The starting design is a nanobody that sits against helices and loops of an HTH merR-type domain-containing protein from Priestia endophytica, touching it with all three complementarity-determining regions (CDRs).

Target sequence: MSKNYTMKELVEQYNVSEDTLRYYEKIELLPPVDRKANGHRVYKEVHKETLKMIKCLKKTGMSLQQYLQALNVQLTENELHELDHIFDQNNG

Starting nanobody: QVQLVESGGGLVRTGGSLRLSCAASGSSLIILRMKWYRQAPGLQREWIATITIVGYTRYASSVEGRFTGSRENEETVYLYLNNLEPEDTAVYYCEVFLFDSERSYWGQGTQVTVSS

Backbone model:
Amino acid sequence: MSKNYTMKELVEQYNVSEDTLRYYEKIELLPPVDRKANGHRVYKEVHKETLKMIKCLKKTGMSLQQYLQALNVQLTENELHELDHIFDQNNG
Amino acid sequence: QVQLVESGGGLVRTGGSLRLSCAASGSSLIILRMKWYRQAPGLQREWIATITIVGYTRYASSVEGRFTGSRENEETVYLYLNNLEPEDTAVYYCEVFLFDSERSYWGQGTQVTVSS
Repeated sequence: MSKNYTMKELVEQYNVSEDTLRYYEKIELLPPVDRKANGHRVYKEVHKETLKMIKCLKKTGMSLQQYLQALNVQLTENELHELDHIFDQNNG
Repeated sequence: QVQLVESGGGLVRTGGSLRLSCAASGSSLIILRMKWYRQAPGLQREWIATITIVGYTRYASSVEGRFTGSRENEETVYLYLNNLEPEDTAVYYCEVFLFDSERSYWGQGTQVTVSS
């Protein structure tokens, strides 16, 4: 069963503002965000993964494309996922 | 200076397939999110697909199961159109959101024509 996250949990874990999360939702960078009956947002694993990727890109100061070109490799979707995980571990 | 170019459109028979591409050129070209739209003559532009950098995909019900979006690399993305019907005839557009500029960009469109 996939885990749900609150806005507060994502703000704290990924050091992003609530306004940033609302903006990402508005521009559809985040998949559609469900609401509880009380109106509170319910985030899914895909939303967390998106924030992880953006945090990784910001921390490295290097685009993923530039990183791959420096390594002279072509990567599959799974390989890109594994590389993103490594960047996240190295930055926190 | 970001430029988007769609290509791969053309004339195809009912039941055929096409691969559309959307290529970005310029600096800082990490595509965080791509969307595909289409516009048939006399109709409003219709969203058909969303693909994000983390592999999330979502499709309009009219095309789900027949169209597949994928990424070749950070600069080029594809939309595979399978089992085409005459009702799929339209100009297809890509719209991308880029990491560095934090802006969306549209291509000029590519024509898809499906004959019976």

Residues are numbered sequentially along each chain, not by an antibody scheme. All structures and binding effects described here are computed predictions, not bench measurements.

CDR1 meets the target's Ile27, Glu28 and Leu29, along with Ser63 and Leu64. CDR2 covers target Pro31, Pro32 and the helical residues Val46, Glu49 and Met53. CDR3 rests on target Ile27, Leu57 and Lys58, while the binder's framework residue Glu74 reaches target Gln65. Each mutant is compared with the working design, the best sequence up to that point.

The first mutant is V54P+R58E+F99L. In CDR2, Val54 touches target Glu49 and Arg58 touches target Pro32; in CDR3, Phe99 lies against target Leu57 and Lys58. The mutant ranks about the same, and the starting design stays. Pro54 now meets target Thr50, Glu58 has no steady partner, and Leu99 keeps the contacts of phenylalanine. Elsewhere, the binder gains packing on target Leu29 and Leu64 but loses Gln65, so gains and losses may cancel.

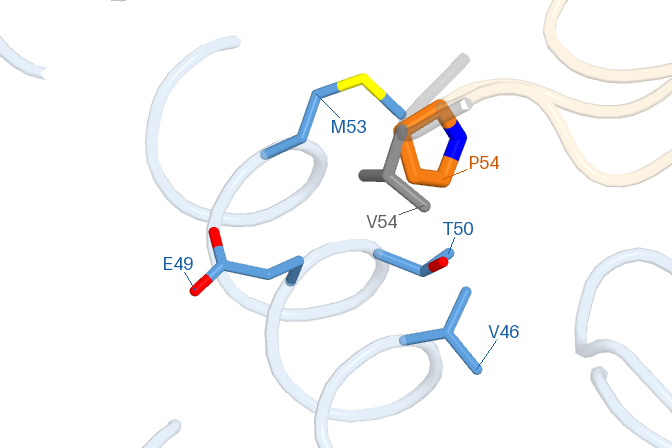
V54P near target Val46, Glu49, Thr50 and Met53, with the old side chain gray, the new one orange and target residues blue. Throughout, dashed lines are the polar contacts of just the one model drawn; a bond that most other predictions lack is treated as absent in the text.

R33I replaces a CDR1 arginine that hydrogen-bonds to the backbone of target Ile27 and leans on Glu28 and Leu29. Computed binding goes down, and the nanobody can no longer be placed reliably. Isoleucine is shorter and its side chain cannot donate a hydrogen bond, which probably removes an anchor.

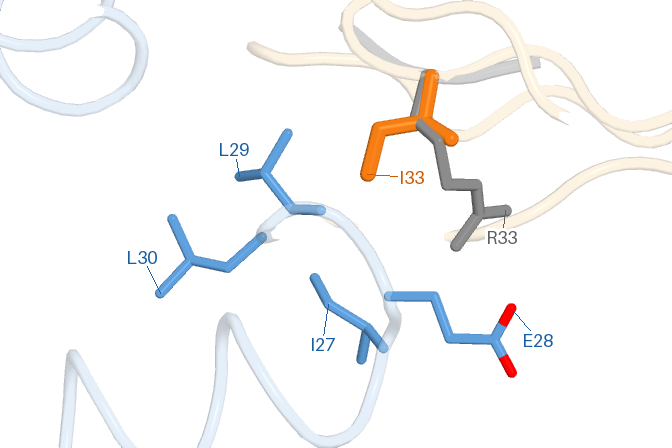
R33I, overlaid on the earlier pose, beside target Ile27, Glu28 and Leu29.

Also in CDR1, I30H alters a residue that rests on target Ser63 and Leu64. This mutant ranks worse. No dependable pose emerges, but a polar imidazole ring may suit the target's leucine less well than an aliphatic side chain does.

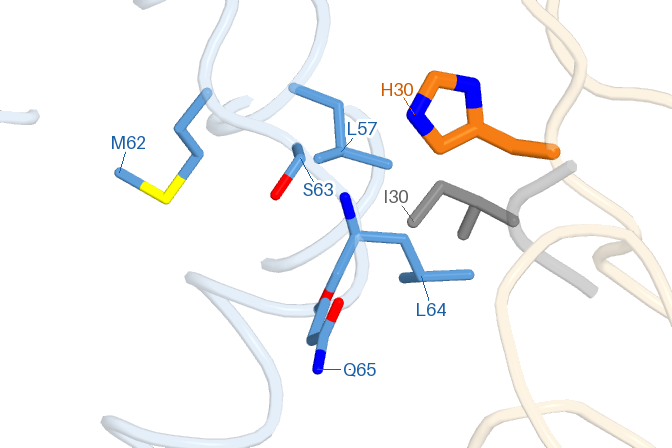
I30H near target Leu57, Ser63 and Leu64.

The binder's Leu32, in CDR1, contacts target Leu29, and L32F makes it aromatic. The substitution is expected to reduce affinity and leaves the binding geometry uncertain. Both side chains are hydrophobic, so the likely difficulty is the size or shape of the ring.

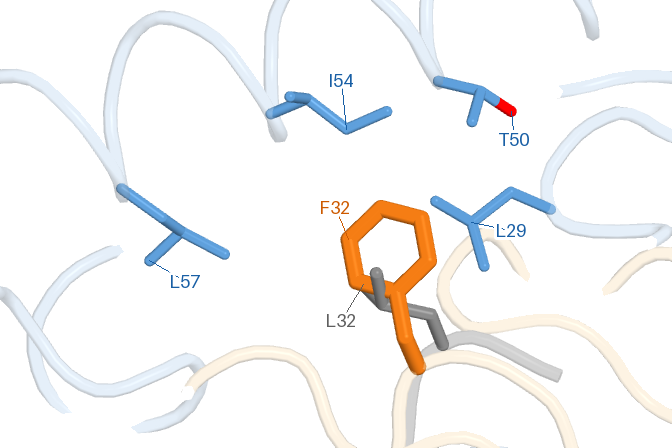
L32F among target Leu29, Thr50, Ile54 and Leu57.

M34A shortens a CDR1 residue that has no steady contact with the target. The mutant ranks better and becomes the working design. Ala34 makes no steady contact either, so the contacts do not explain the gain. One possibility is that a smaller side chain changes how its neighbours in the binder, Arg33 and Lys35, are presented.

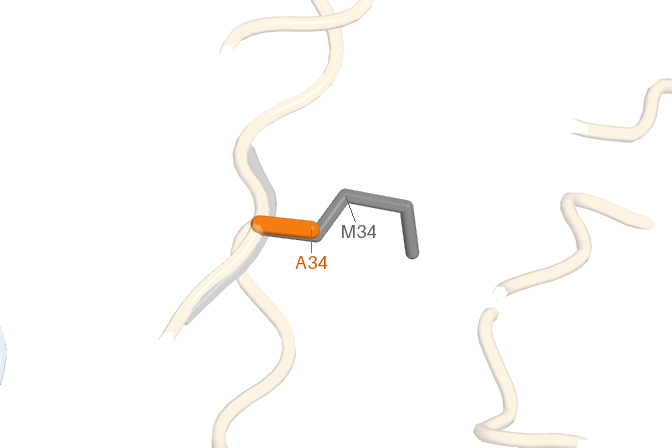
M34A, with no target residue close enough to be drawn.

K35L+Y56E+F99W changes every CDR. The binder's Lys35 forms a salt bridge with target Glu28, Tyr56 covers target Pro31, Pro32 and Val46, and Phe99 lies on target Leu57 and Lys58. Computed binding goes down sharply, with no trustworthy pose. Removing the salt bridge, putting a charge beside nonpolar residues and enlarging the CDR3 ring could each contribute, but their effects cannot be separated.

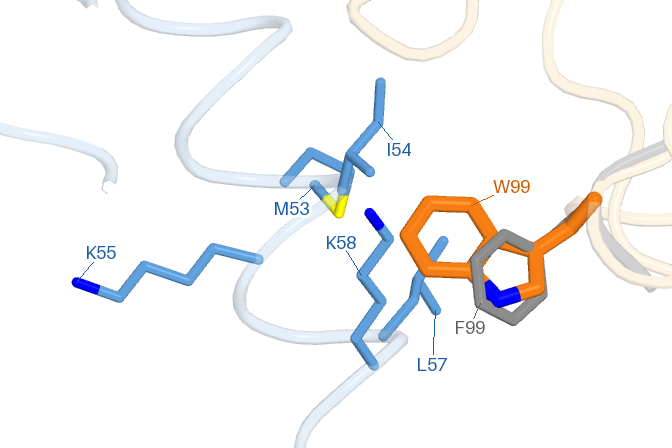
F99W, overlaid on the earlier pose, near target Ile54, Leu57 and Lys58.

V54I adds a methylene group to the CDR2 valine that touches target Glu49. Predicted binding is essentially unchanged, and the substitution is not kept. The pose shifts, and the isoleucine reaches target Val46, Thr50 and Met53 as well as Glu49. A wider contact patch evidently need not make a better design.

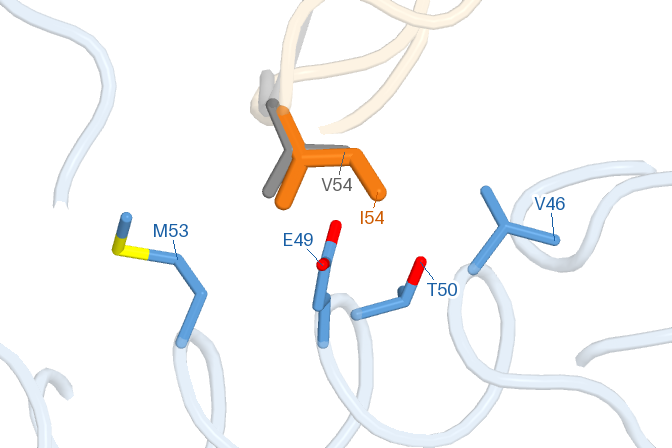
V54I beside target Val46, Glu49, Thr50 and Met53, with the old binder overlaid on the new pose.

L29S+V54I+Y56P combines that substitution with two others. The binder's own Leu29, in CDR1, has no steady target contact, Val54 touches target Glu49, and Tyr56 covers target Pro31, Pro32 and Val46. The combination is predicted to boost binding, and all three substitutions join M34A in the working design. The binder's Ile54 again spans target Val46, Glu49, Thr50 and Met53, whereas Ser29 and Pro56 have no steady partners. Framework residues Arg71 and Glu74 now press against target Leu64, and Glu74 hydrogen-bonds to its backbone, although binder Ile30 loses a contact with target Leu57. Because V54I alone is neutral, the gain seems to need at least one of the other substitutions, perhaps through a change in loop shape.

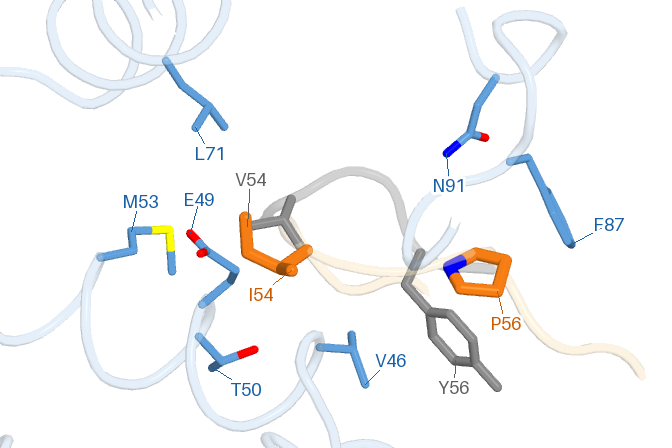
V54I and Y56P near target Val46, Glu49, Thr50, Met53 and Phe87, with the old binder overlaid on the new pose.

R33F puts a ring in place of the arginine that bonds to the backbone of target Ile27 and lies along Glu28 and Leu29. The mutant ranks far worse and has no reliable placement. Neither a branched nor an aromatic hydrophobic residue stands in for Arg33, which suggests that its long, hydrogen-bonding side chain is what matters.

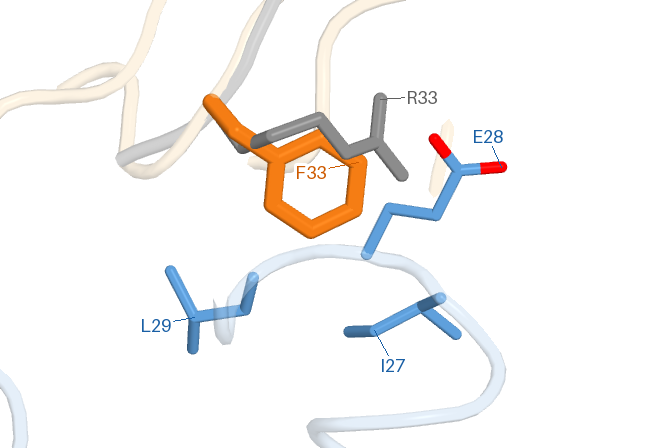
R33F, overlaid on the earlier pose, beside target Ile27, Glu28 and Leu29.

F99Y adds a hydroxyl to the CDR3 ring that rests on target Leu57 and Lys58. It is expected to reduce affinity greatly, and the pose becomes uncertain. The hydroxyl may be forced into a tight, nonpolar space, where it would give up water without finding a hydrogen-bond partner.

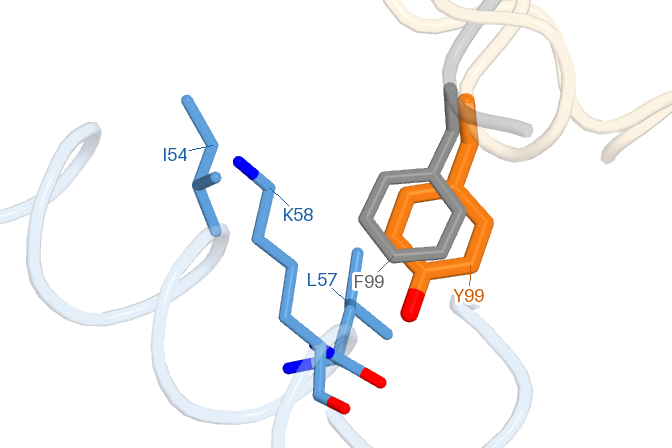
F99Y beside target Ile54, Leu57 and Lys58.

In CDR2, T52L replaces a threonine that only grazes target Glu28 and Leu29. Computed binding goes up, and the substitution is carried forward. Leu52 settles against target Leu29 and Pro31, although the binder's Ile54 gives up target Val46 and Thr50. The larger nonpolar side chain probably fills space over this hydrophobic stretch of loop that threonine leaves open.

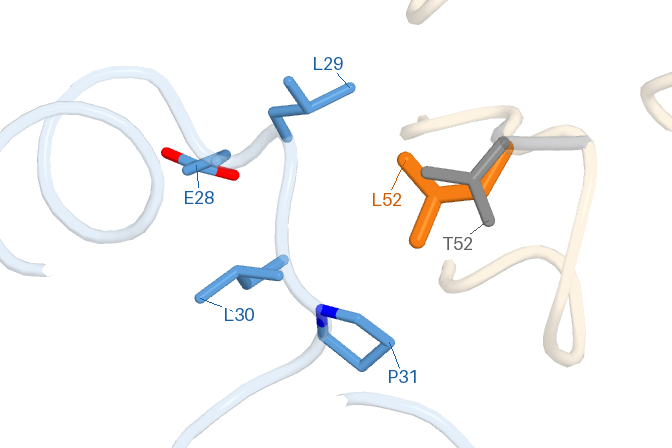
T52L beside target Glu28, Leu29, Leu30 and Pro31.

L32F is now made in this working design, where the binder's Leu32 still contacts target Leu29. It is predicted to diminish binding severely, again without a dependable pose. A loss in both backgrounds supports the inference that the site has room for leucine but not for a rigid ring.

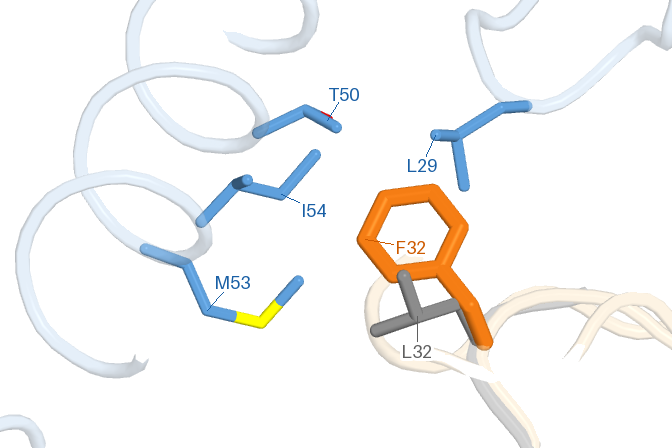
L32F, overlaid on the earlier pose, near target Leu29, Thr50, Met53 and Ile54.

I53M changes the CDR2 isoleucine that touches target Met53 and Leu64. The mutant ranks far worse. The new methionine keeps the same partners, and the only contact lost is the packing of binder Lys35 against target Glu28, which hardly explains so large a drop. A compact, β-branched side chain may fit here better than a flexible one.

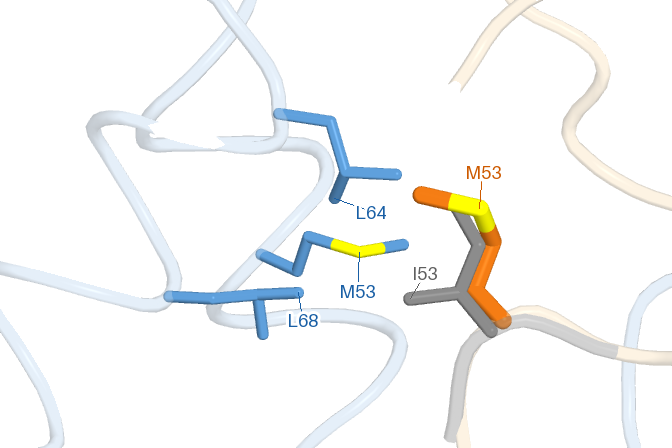
I53M among target Met53, Leu64 and Leu68.

L52K places a charge where the binder's Leu52 covers target Leu29 and Pro31. Computed binding goes down steeply. Lys52 keeps target Leu29 but not Pro31; meanwhile, binder Ile54 regains target Thr50, and Lys35 no longer packs against target Glu28. Together with T52L, this points to a preference for nonpolar bulk at position 52.

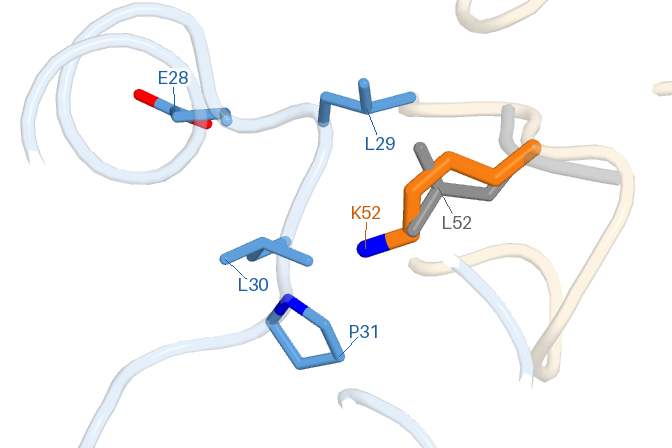
L52K beside target Glu28, Leu29, Leu30 and Pro31.

Next comes I54L+G55M+F97L. In CDR2, Ile54 contacts target Glu49, Met53 and Phe87, and Gly55 just brushes target Val46; in CDR3, Phe97 lies against target Tyr23, Ile27 and Leu29. The set is expected to reduce affinity greatly, and no credible pose is found. Losing the broad ring at 97 or crowding position 55 could be responsible, as could the altered branching at 54, but none is tested in isolation here.

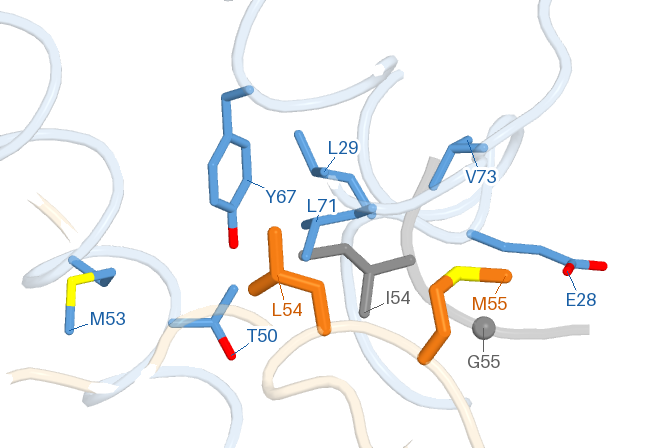
I54L and G55M near target Leu29, Thr50, Met53 and Tyr67.

I54M exchanges only the isoleucine that meets target Glu49, Met53 and Phe87. The mutant ranks about level with the working design, which keeps isoleucine. Met54 holds on to target Glu49 and Met53 but not Phe87. This position appears more tolerant of side-chain shape than the binder's neighbouring position 53.

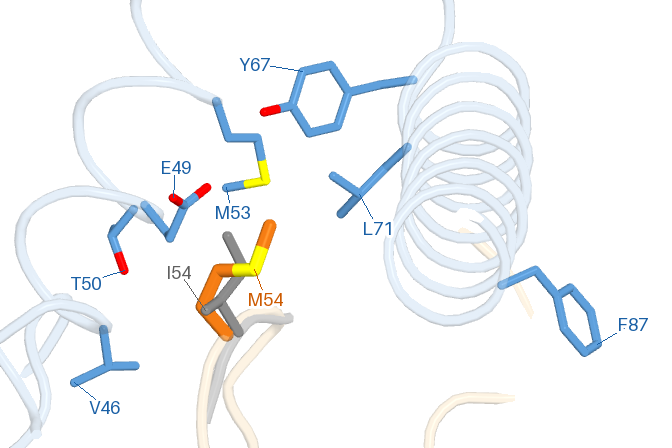
I54M near target Glu49, Thr50, Met53 and Phe87.

G55R adds a long, charged side chain to the CDR2 glycine that lightly touches target Val46. It is predicted to diminish binding strongly. Arg55 does rest on target Val46, and binder Ile53 gains target Leu68, but Ile54 loses target Met53 and Lys35 loses its packing against target Glu28. The loop may need glycine's small size or backbone freedom to seat its other residues.

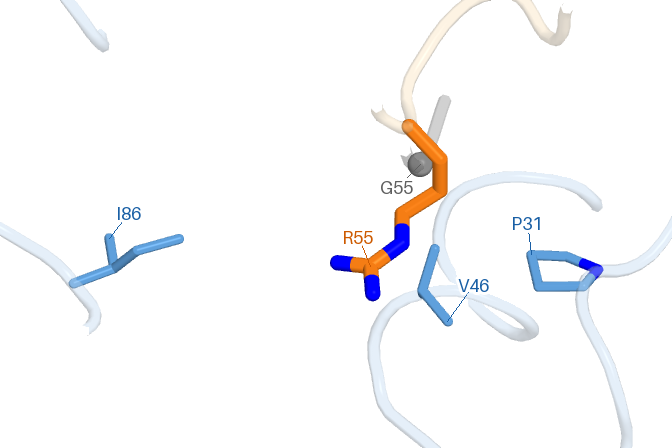
G55R near target Pro31, Val46 and Ile86.

K35N+L52Y+F99D replaces the lysine paired with target Glu28, the leucine on target Leu29 and Pro31, and the phenylalanine on target Leu57 and Lys58. This mutant ranks far worse. In a shifted pose, Asn35 has no steady partner, Tyr52 hydrogen-bonds to target Glu28, and Asp99 makes a salt bridge with target Lys58 and a backbone hydrogen bond to target Tyr24. CDR1 gains packing on target Tyr24 and Ile27, but binder Ile30 and Ile53 leave target Leu64, and Arg33 leaves target Leu29. The new polar contacts apparently cannot make up for the original salt bridge and hydrophobic packing, though no single substitution can be blamed.

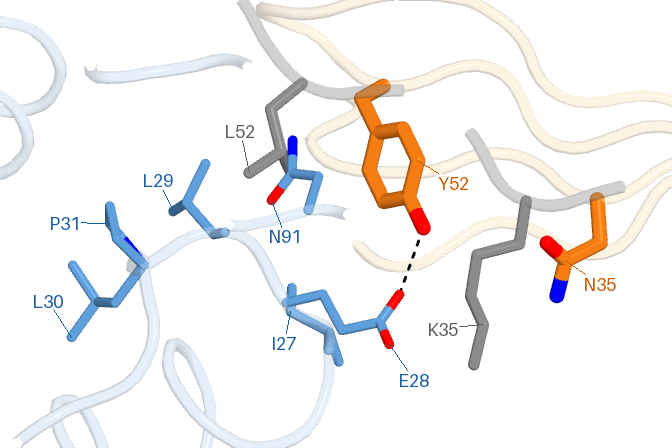
L52Y and K35N near target Ile27, Glu28, Leu29 and Pro31.

The best design overall is therefore L29S+M34A+T52L+V54I+Y56P. It ranks far better than the starting nanobody, and its interface is predicted with confidence.

Final nanobody: QVQLVESGGGLVRTGGSLRLSCAASGSSSIILRAKWYRQAPGLQREWIATILIIGPTRYASSVEGRFTGSRENEETVYLYLNNLEPEDTAVYYCEVFLFDSERSYWGQGTQVTVSS

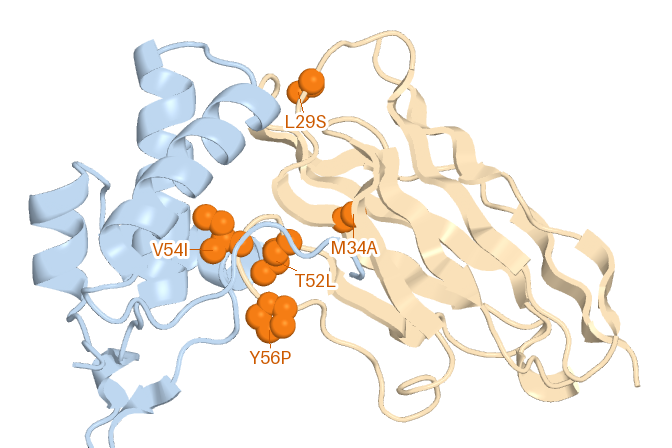
The final complex, with the target pale blue, the binder pale orange and the side chains that differ from the start shown as orange spheres.

Against this target, the predictions favor a binder that combines polar anchors around target Ile27 and Glu28 with closely fitted hydrophobic side chains. The binder's Arg33 bonds to the backbone of target Ile27, while Lys35, Arg58 and Thr50 of the binder offer positive charge or a hydrogen bond to target Glu28. Beside them, binder Leu32, Leu52 and Phe97 surround target Leu29, with leucine at 52 the clearest gain from a direct contact. Target Leu64 is a second focus, covered by binder Ile30 and Ile53 and flanked by framework Arg71 and Glu74. In CDR3, a nonpolar residue such as Phe99 suits target Leu57 and Lys58, and Glu102 pairs with that lysine's charge.

The predictions also favor alanine over methionine at binder position 34 and glycine at 55, while position 54 accepts several medium-sized nonpolar residues. They argue against hydrophobic replacements for Arg33, rings at 30 or 32, methionine at 53, positive charge at 52 or 55, and a hydroxyl on the ring at 99. Added contacts alone are a poor guide, especially when they come at the expense of the packing around target Glu28, Leu29 and Leu64.